The target was a putative pyridoxamine 5'-phosphate oxidase domain protein from Desulfobacterales: MAVIPDIALDILAEPKSVKMVGTVNNEGVPNVVIISTISVLTPEKIAFADICLGKTKANLKQNGKLTITVIGSEKKAYQIKCKFIHFDKKTPIFGLWHEPIYQKTMMRLKAVAIANVIEVTEAGLDL

The starting design was a 77-residue minibinder: QDFFEFLLNFDFSSLTGKEKLKSFAKRVIRFAKKQKNKRRRRSILAAVLSILRLYDNEDAEEGEEYLTRKFEKLLEN

Predicted starting complex, target first:
Amino acid sequence: MAVIPDIALDILAEPKSVKMVGTVNNEGVPNVVIISTISVLTPEKIAFADICLGKTKANLKQNGKLTITVIGSEKKAYQIKCKFIHFDKKTPIFGLWHEPIYQKTMMRLKAVAIANVIEVTEAGLDL
Amino acid sequence: QDFFEFLLNFDFSSLTGKEKLKSFAKRVIRFAKKQKNKRRRRSILAAVLSILRLYDNEDAEEGEEYLTRKFEKLLEN
């Protein structure tokens, strides 16, 4: 079992970091989207908003596989391989996210996706 | 108790007034001080910053600035 290392946590905390989610369907077709709501809950558990996930949601329902790439300043990047657990509506995190997301987007938060961290690898390119 | 469980037990109705998000940040700092594991403290900072940034208002910006300043001391080796 893996934890998100301190450097990757710092990158996730940067205001301008880019956060992407890669998923795959059962036929092997990949999908990659930017998801700015990616947040850590613990060093072993992450969450992100389901507003209009589309193919990402469909792929997660099929096999639960996802990888997060976070890209920070200074050309540092990390890949965070995860296993999707479930969509959550019961916890206060849903309530905390619902109002501000609606204010910004005029779209309803449908759920909070919860996933466990499996593996973390450095993926930065130092050119 | 991890941050997820902290949120489950947090009474959000106790946050009132014009500085409610800054007050939330202060409560988070108190929780973070109880965490012995530095990595867990870092994850709390990342989580709360992501929450505050959703609000995009002055109260949230003050809360974010407060958190960042206080956590610099809490995260020193």
């Amino acid at each position: 079992m893996a934890v998100i290392p301190d450097i990757a946590l710092d990158i996730l905390a940067e205001p301008k970091s880019v956060k992407m989610v890669g998923t795959v369907n059962n036929e092997g077709v990949p999908n990659v989207v930017i998801i700015s709501t990616i947040s850590v809950l613990t060093p072993e558990k992450i969450a992100f908003a389901d507003i209009c996930l589309g193919k990402t949601k469909a792929n997660l329902k099929q096999n639960g596989k996802l990888t997060i790439t976070v890209i920070g300043s200074e050309k540092k990047a990390y890949q965070i391989k995860c296993k999707f657990i479930h969509f959550d509506k019961k916890t206060p995190i849903f309530g905390l996210w619902h109002e501000p997301i609606y204010q910004k987007t005029m779209m309803r938060l449908k759920a909070v996706a919860i996933a466990n961290v499996i593996e973390v690898t450095e993926a930065g390119l130092d050119l | 108790q991890d941050f997820f469980e902290f949120l489950l037990n947090f009474d959000f109705s106790s946050l009132t007034g014009k500085e409610k998000l800054k007050s939330f940040a202060k409560r988070v700092i108190r929780f973070a001080k109880k965490q012995k594991n530095k990595r867990r403290r870092r994850s709390i900072l990342a989580a709360v910053l992501s929450i505050l940034r959703l609000y995009d208002n002055e109260d949230a910006e003050e809360g974010e600035e407060y958190l960042t300043r206080k956590f610099e001391k809490l995260l020193e080796n």

The site on the target ran from an N-terminal stretch bearing Asp6, Leu9, Asp10 and Ala13, across a strand from Ser39 to Thr42, to a largely hydrophobic helical patch around Ile93, Leu96, Trp97 and Pro100. The binder laid its third helix across this surface, with Arg39, Arg40 and Arg42 meeting acidic side chains at one end and Leu54 and Tyr55 reaching the patch at the other. Its first helix added Phe4, Leu7 and Leu8 alongside. All the structures and outcomes here were computed from predicted complexes, and none was measured.

The first step, Y55H, ranked far worse than the starting design. The binder's Tyr55 had rested against the target's Pro100 and hydrogen-bonded to the backbone of Leu96. With histidine, the complex could not be predicted reliably. The smaller, more polar ring may have lacked the reach to do both jobs.

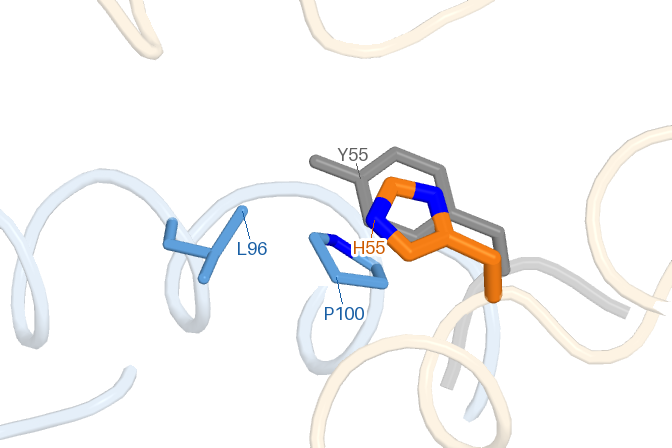
Y55H beside the target's Leu96 and Pro100, with the old side chain in gray, the new one in orange and target residues in blue. Only one of the repeated predictions is pictured each time, with dashes for its possible hydrogen bonds; the text goes by what most predictions agree on, which may be fewer bonds.

With L54V, the modelled interaction became much weaker. The binder's Leu54 had lain against Trp97 and Pro100 of the target, and the variant found no dependable placement. Valine is shorter and less comfortable in a helix, so it probably left that hydrophobic surface poorly covered.

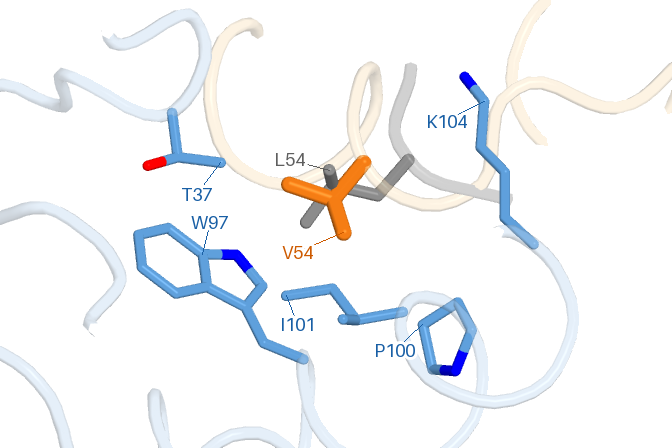
L54V with the target's Trp97, Pro100, Ile101 and Lys104.

S43F was expected to reduce affinity sharply. Ser43, on the binder's third helix, sat close against the target's Leu9, Thr42 and Pro43. The prediction gave no convincing complex, which suggested that a phenyl ring needed more room than this spot offered.

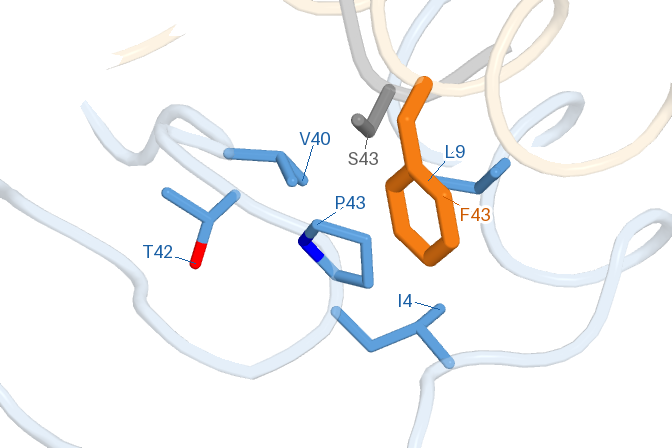
S43F among the target's Leu9, Val40, Thr42 and Pro43.

F4W, in the first helix, ranked worse. Phe4 had made hydrophobic contact with the target's Leu41 and Ile93, whereas the tryptophan variant's position was uncertain. Although still aromatic, the larger indole with its polar NH may have fitted there less neatly.

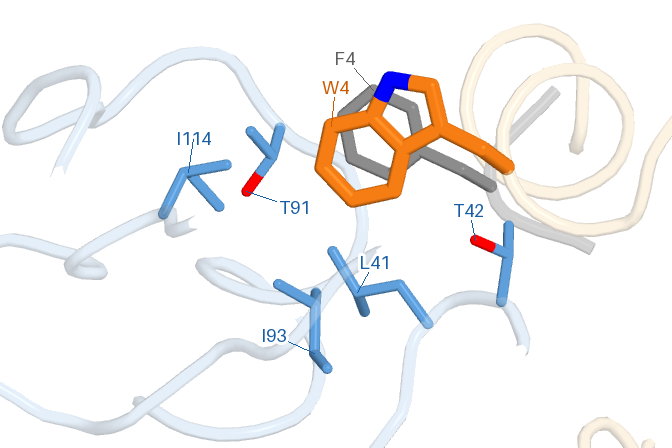
F4W near the target's Leu41, Thr42, Ile93 and Ile114.

A47D made the design far less likely to bind, by the model. The binder's Ala47 had touched Val40 on the target's strand, and no trustworthy arrangement emerged with aspartate. Both the added bulk and the cost of burying a charge could have contributed.

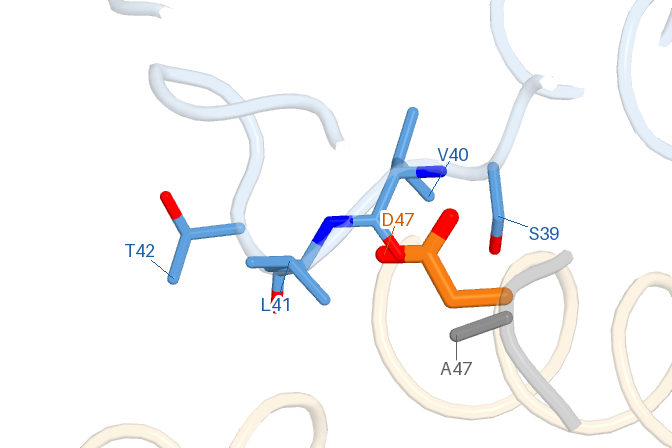
A47D, laid onto the earlier design's pose, beside the target's Ser39, Val40, Leu41 and Thr42.

The next step, R53F, weakened the modelled interaction. The binder's Arg53 had hydrogen-bonded to the backbone of the target's Ala13 and leaned on Pro15, while its own backbone bonded to Lys104. Phenylalanine has no side-chain donor to offer Ala13, a plausible reason why the binding mode became doubtful.

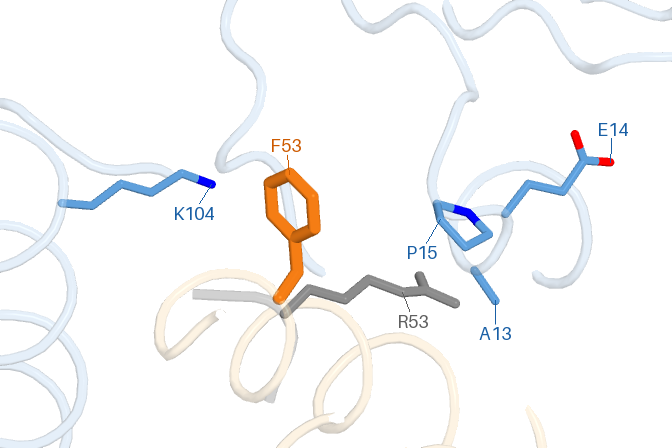
R53F with the target's Ala13, Glu14, Pro15 and Lys104.

L7P ranked far below the incumbent. Leu7 had supplied a contact from the binder's first helix to the target's Ile93, and the variant could not be placed with any assurance. Proline lacks the amide hydrogen that a helix relies on, so it may have distorted the helix as well as removing the leucine.

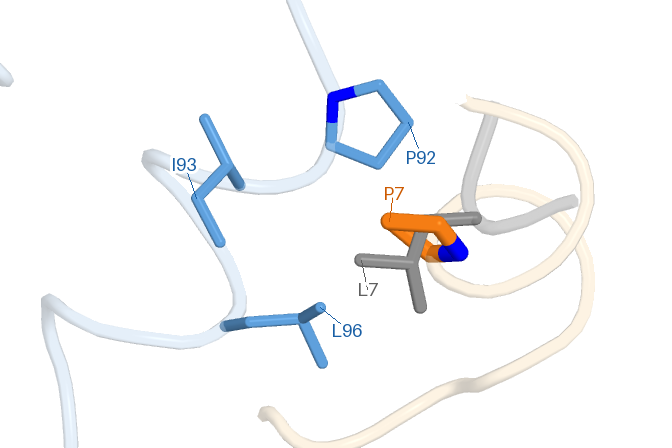
L7P opposite the target's Pro92, Ile93 and Leu96.

For A46K, a large drop in affinity was predicted. The binder's Ala46 had met the target's Ala13, and with lysine the model settled on no clear complex. Acidic residues lay nearby, but the immediate surroundings were mostly nonpolar and presumably ill suited to a long, charged side chain.

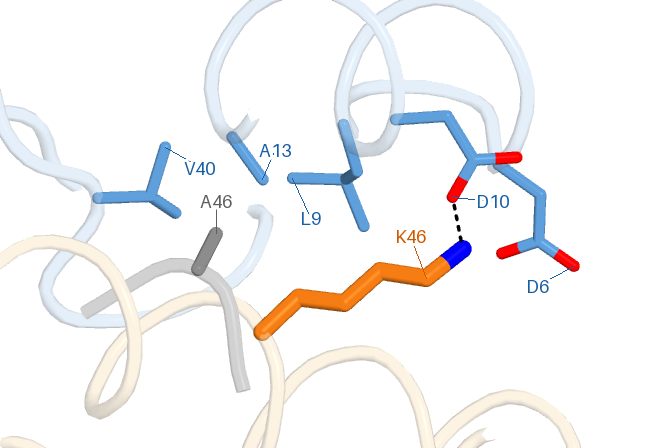
A46K near the target's Asp6, Leu9, Asp10, Ala13 and Val40.

L49F also left the design much less likely to bind, by the model. Leu49 of the binder had only grazed the target's Ala13, yet phenylalanine here left the docking unresolved. So slight a contact did not explain so large an effect.

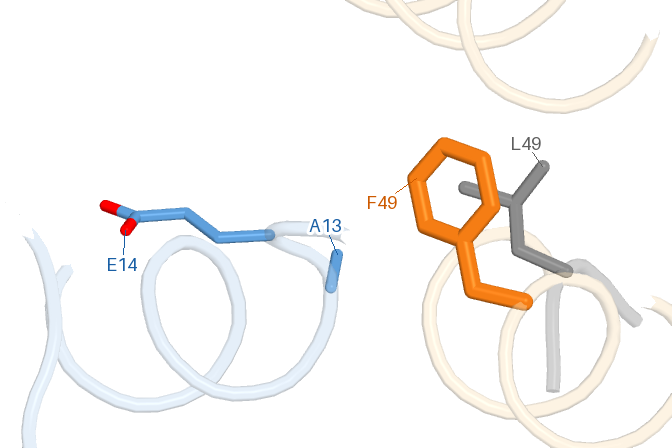
L49F beside the target's Ala13 and Glu14.

S43R ranked far worse. In place of the serine's close fit against the target's Leu9, Thr42 and Pro43, there was no credible interface to inspect. Since an aromatic and a charged replacement had fared alike, size looked like the common problem.

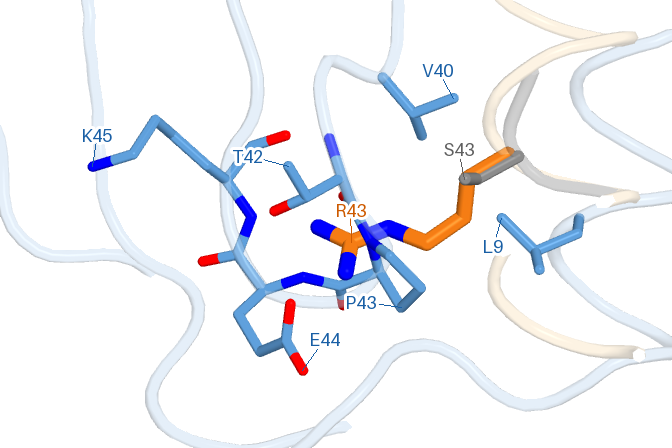
S43R, laid onto the earlier design's pose, near the target's Leu9, Thr42, Pro43 and Glu44.

Y55L was predicted to reduce affinity greatly. Leucine kept the position hydrophobic but could not reproduce the tyrosine's hydrogen bond to the target's Leu96 or its flat face against Pro100, and the pose was unreliable. Together with the histidine result, this suggested a preference for the full tyrosine side chain.

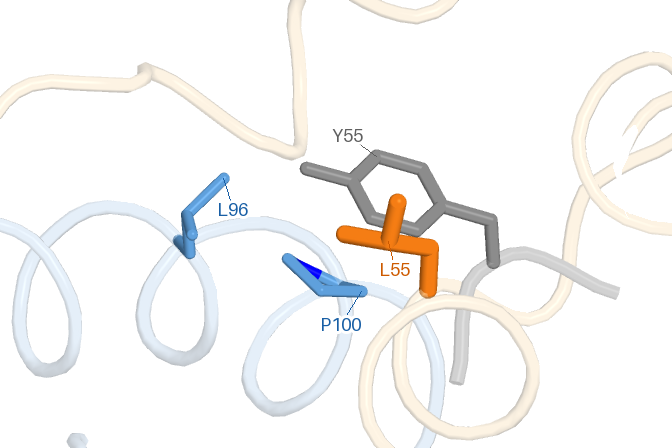
Y55L, laid onto the earlier design's pose, with the target's Leu96 and Pro100.

With A47I, the modelled interaction fell away steeply. Alanine's methyl group had sat against the target's Val40, but isoleucine yielded no well-defined complex. Because this replacement was uncharged, crowding against the strand seemed a better shared explanation for it and aspartate than charge alone.

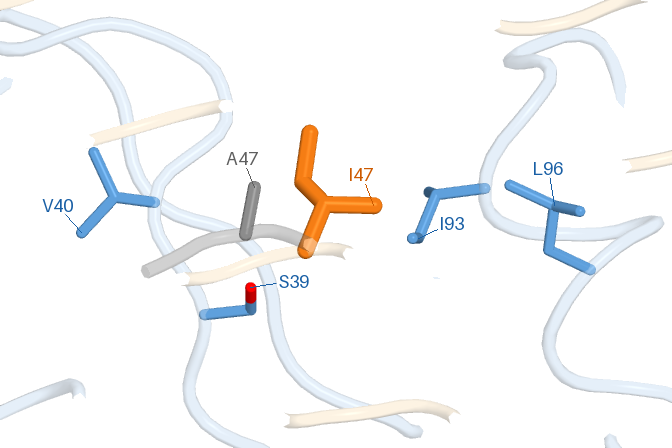
A47I among the target's Ser39, Val40, Ile93 and Leu96.

R53L came out far worse in the ranking. Like phenylalanine, leucine could not replace the arginine's hydrogen bond to the backbone of the target's Ala13, and the binder's placement was again in doubt. Hydrophobic contact near Pro15 was apparently no substitute for a long side chain with a polar tip.

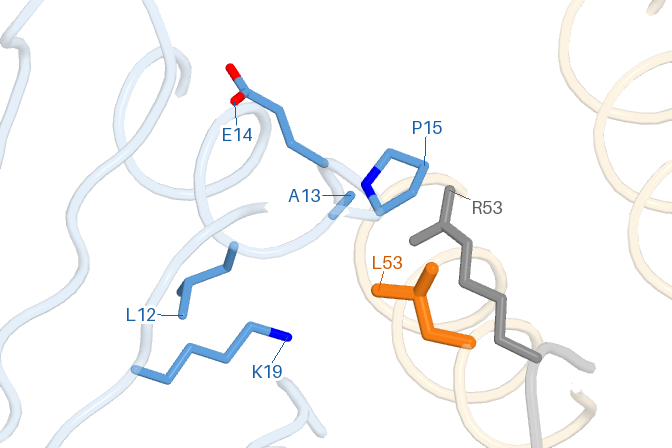
R53L near the target's Leu12, Ala13, Glu14 and Pro15.

A46V was expected to enhance affinity, and it became the incumbent. Where alanine had reached only the target's Ala13, valine also met Leu9, Leu12 and Val40, apparently filling a small hollow between helix and strand. The binder's Leu49 now engaged Ala13, and its Leu54 reached Ile101. The gain came despite the loss of the salt bridge from the binder's Arg40 to Glu44, and of contacts from its Phe12 to Pro92 and its Ala47 to Val40.

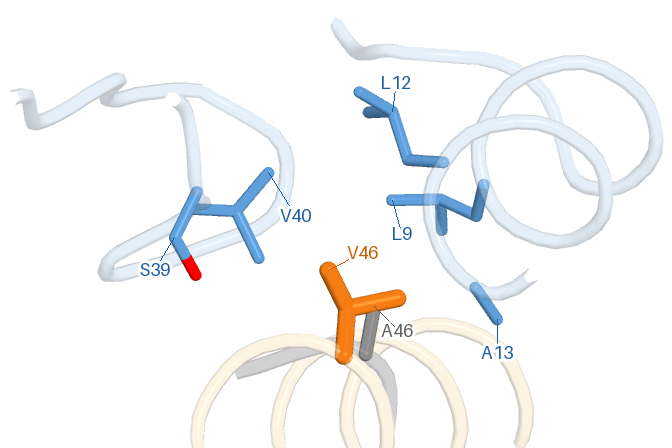
A46V with the target's Leu9, Leu12, Ala13 and Val40.

V46Q ranked far worse than this new incumbent. The valine's hydrophobic fit against the target's Leu9, Leu12, Ala13 and Val40 gave way to an indeterminate complex. Glutamine, like lysine, is long and polar at its end, so the hollow seemed to call for something compact and nonpolar. Val46 stayed.

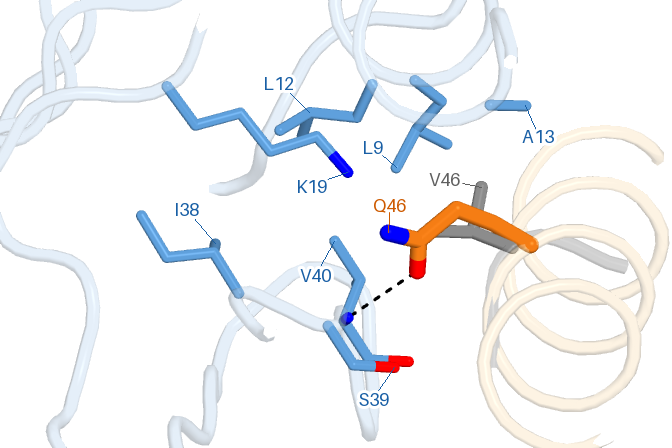
V46Q among the target's Leu9, Leu12, Ala13 and Val40.

L45K made the modelled interaction much stronger and was carried forward with Val46. Leu45, on the binder's third helix, had made no consistent contact, whereas lysine lay against the target's Ala13. The binder's Leu49 lost its hold on that residue, and its Phe4 gained Pro92 and Leu96. These shifts only partly explained the size of the gain. A positive charge may have suited this acidic region of the target, although the lysine formed no salt bridge.

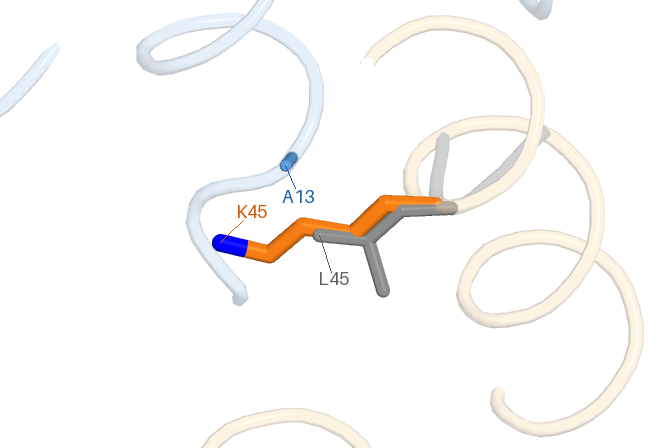
L45K beside the target's Ala13.

D11K left the expected affinity about the same, so the change was not kept. Neither residue at this binder loop position made lasting contact with the target, though the binder's Ile51 lost touch with Leu96. Reversing a charge away from the interface seemed to matter little.

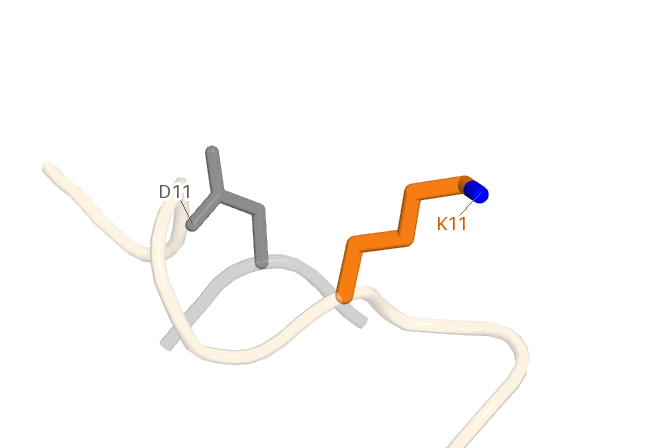
D11K, with no target residue close enough to be drawn.

A47L ranked worse than the incumbent. Alanine by now only brushed the target's Ser39 and Val40, and leucine added no more than a glancing touch on Ile93. Meanwhile the binder's Phe4 lost Leu41 and Ile93. The larger side chain may have nudged the first helix off its seat, consistent with the crowding inferred for aspartate and isoleucine.

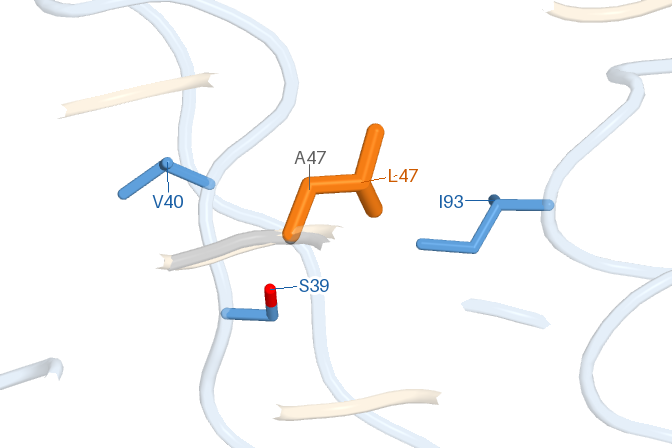
A47L with the target's Ser39, Val40 and Ile93.

The best design overall carried A46V and L45K, ranked far better than the start, and had a confidently predicted interface: QDFFEFLLNFDFSSLTGKEKLKSFAKRVIRFAKKQKNKRRRRSIKVAVLSILRLYDNEDAEEGEEYLTRKFEKLLEN

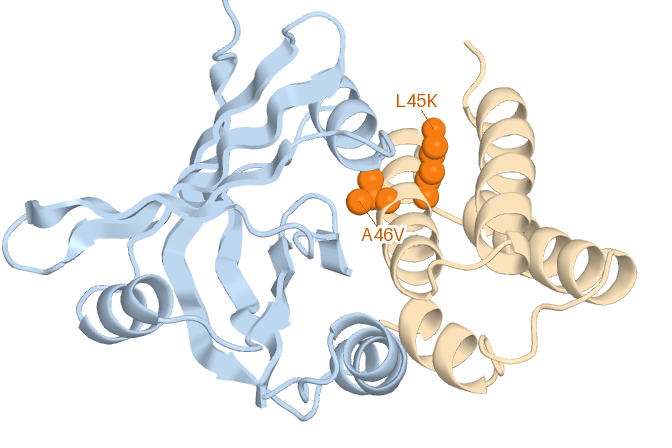
The whole final complex, with the target in pale blue, the binder in pale orange and the changed side chains as orange spheres.

For this target, the predictions favored a helix with a compact hydrophobic residue at binder position 46, where valine fitted among the target's Leu9, Leu12, Ala13 and Val40, and with lysine rather than leucine at position 45. They favored small residues facing the strand, namely Ser43 and Ala47. The target's hydrophobic patch was best served by the binder's Phe4, Leu7, Leu54 and Tyr55, although the tyrosine retained only its Pro100 contact in the final model. At position 53, arginine was preferred, probably for its hydrogen bond to the backbone of Ala13.

Other binder contacts were present in the final model but were never varied. Arg39, Arg40 and Arg42 formed salt bridges with the target's Asp6, Asp10 and Glu44, Ser50 hydrogen-bonded to Ser39, and Leu8, Phe12 and Ile51 helped cover Leu96.

The predictions argued against bulk at binder positions 43 and 47, long polar side chains at 46, hydrophobic replacements at 53, shorter side chains at 54 and 55, larger aromatic ones at 4 and 49, and proline at 7 in the first helix.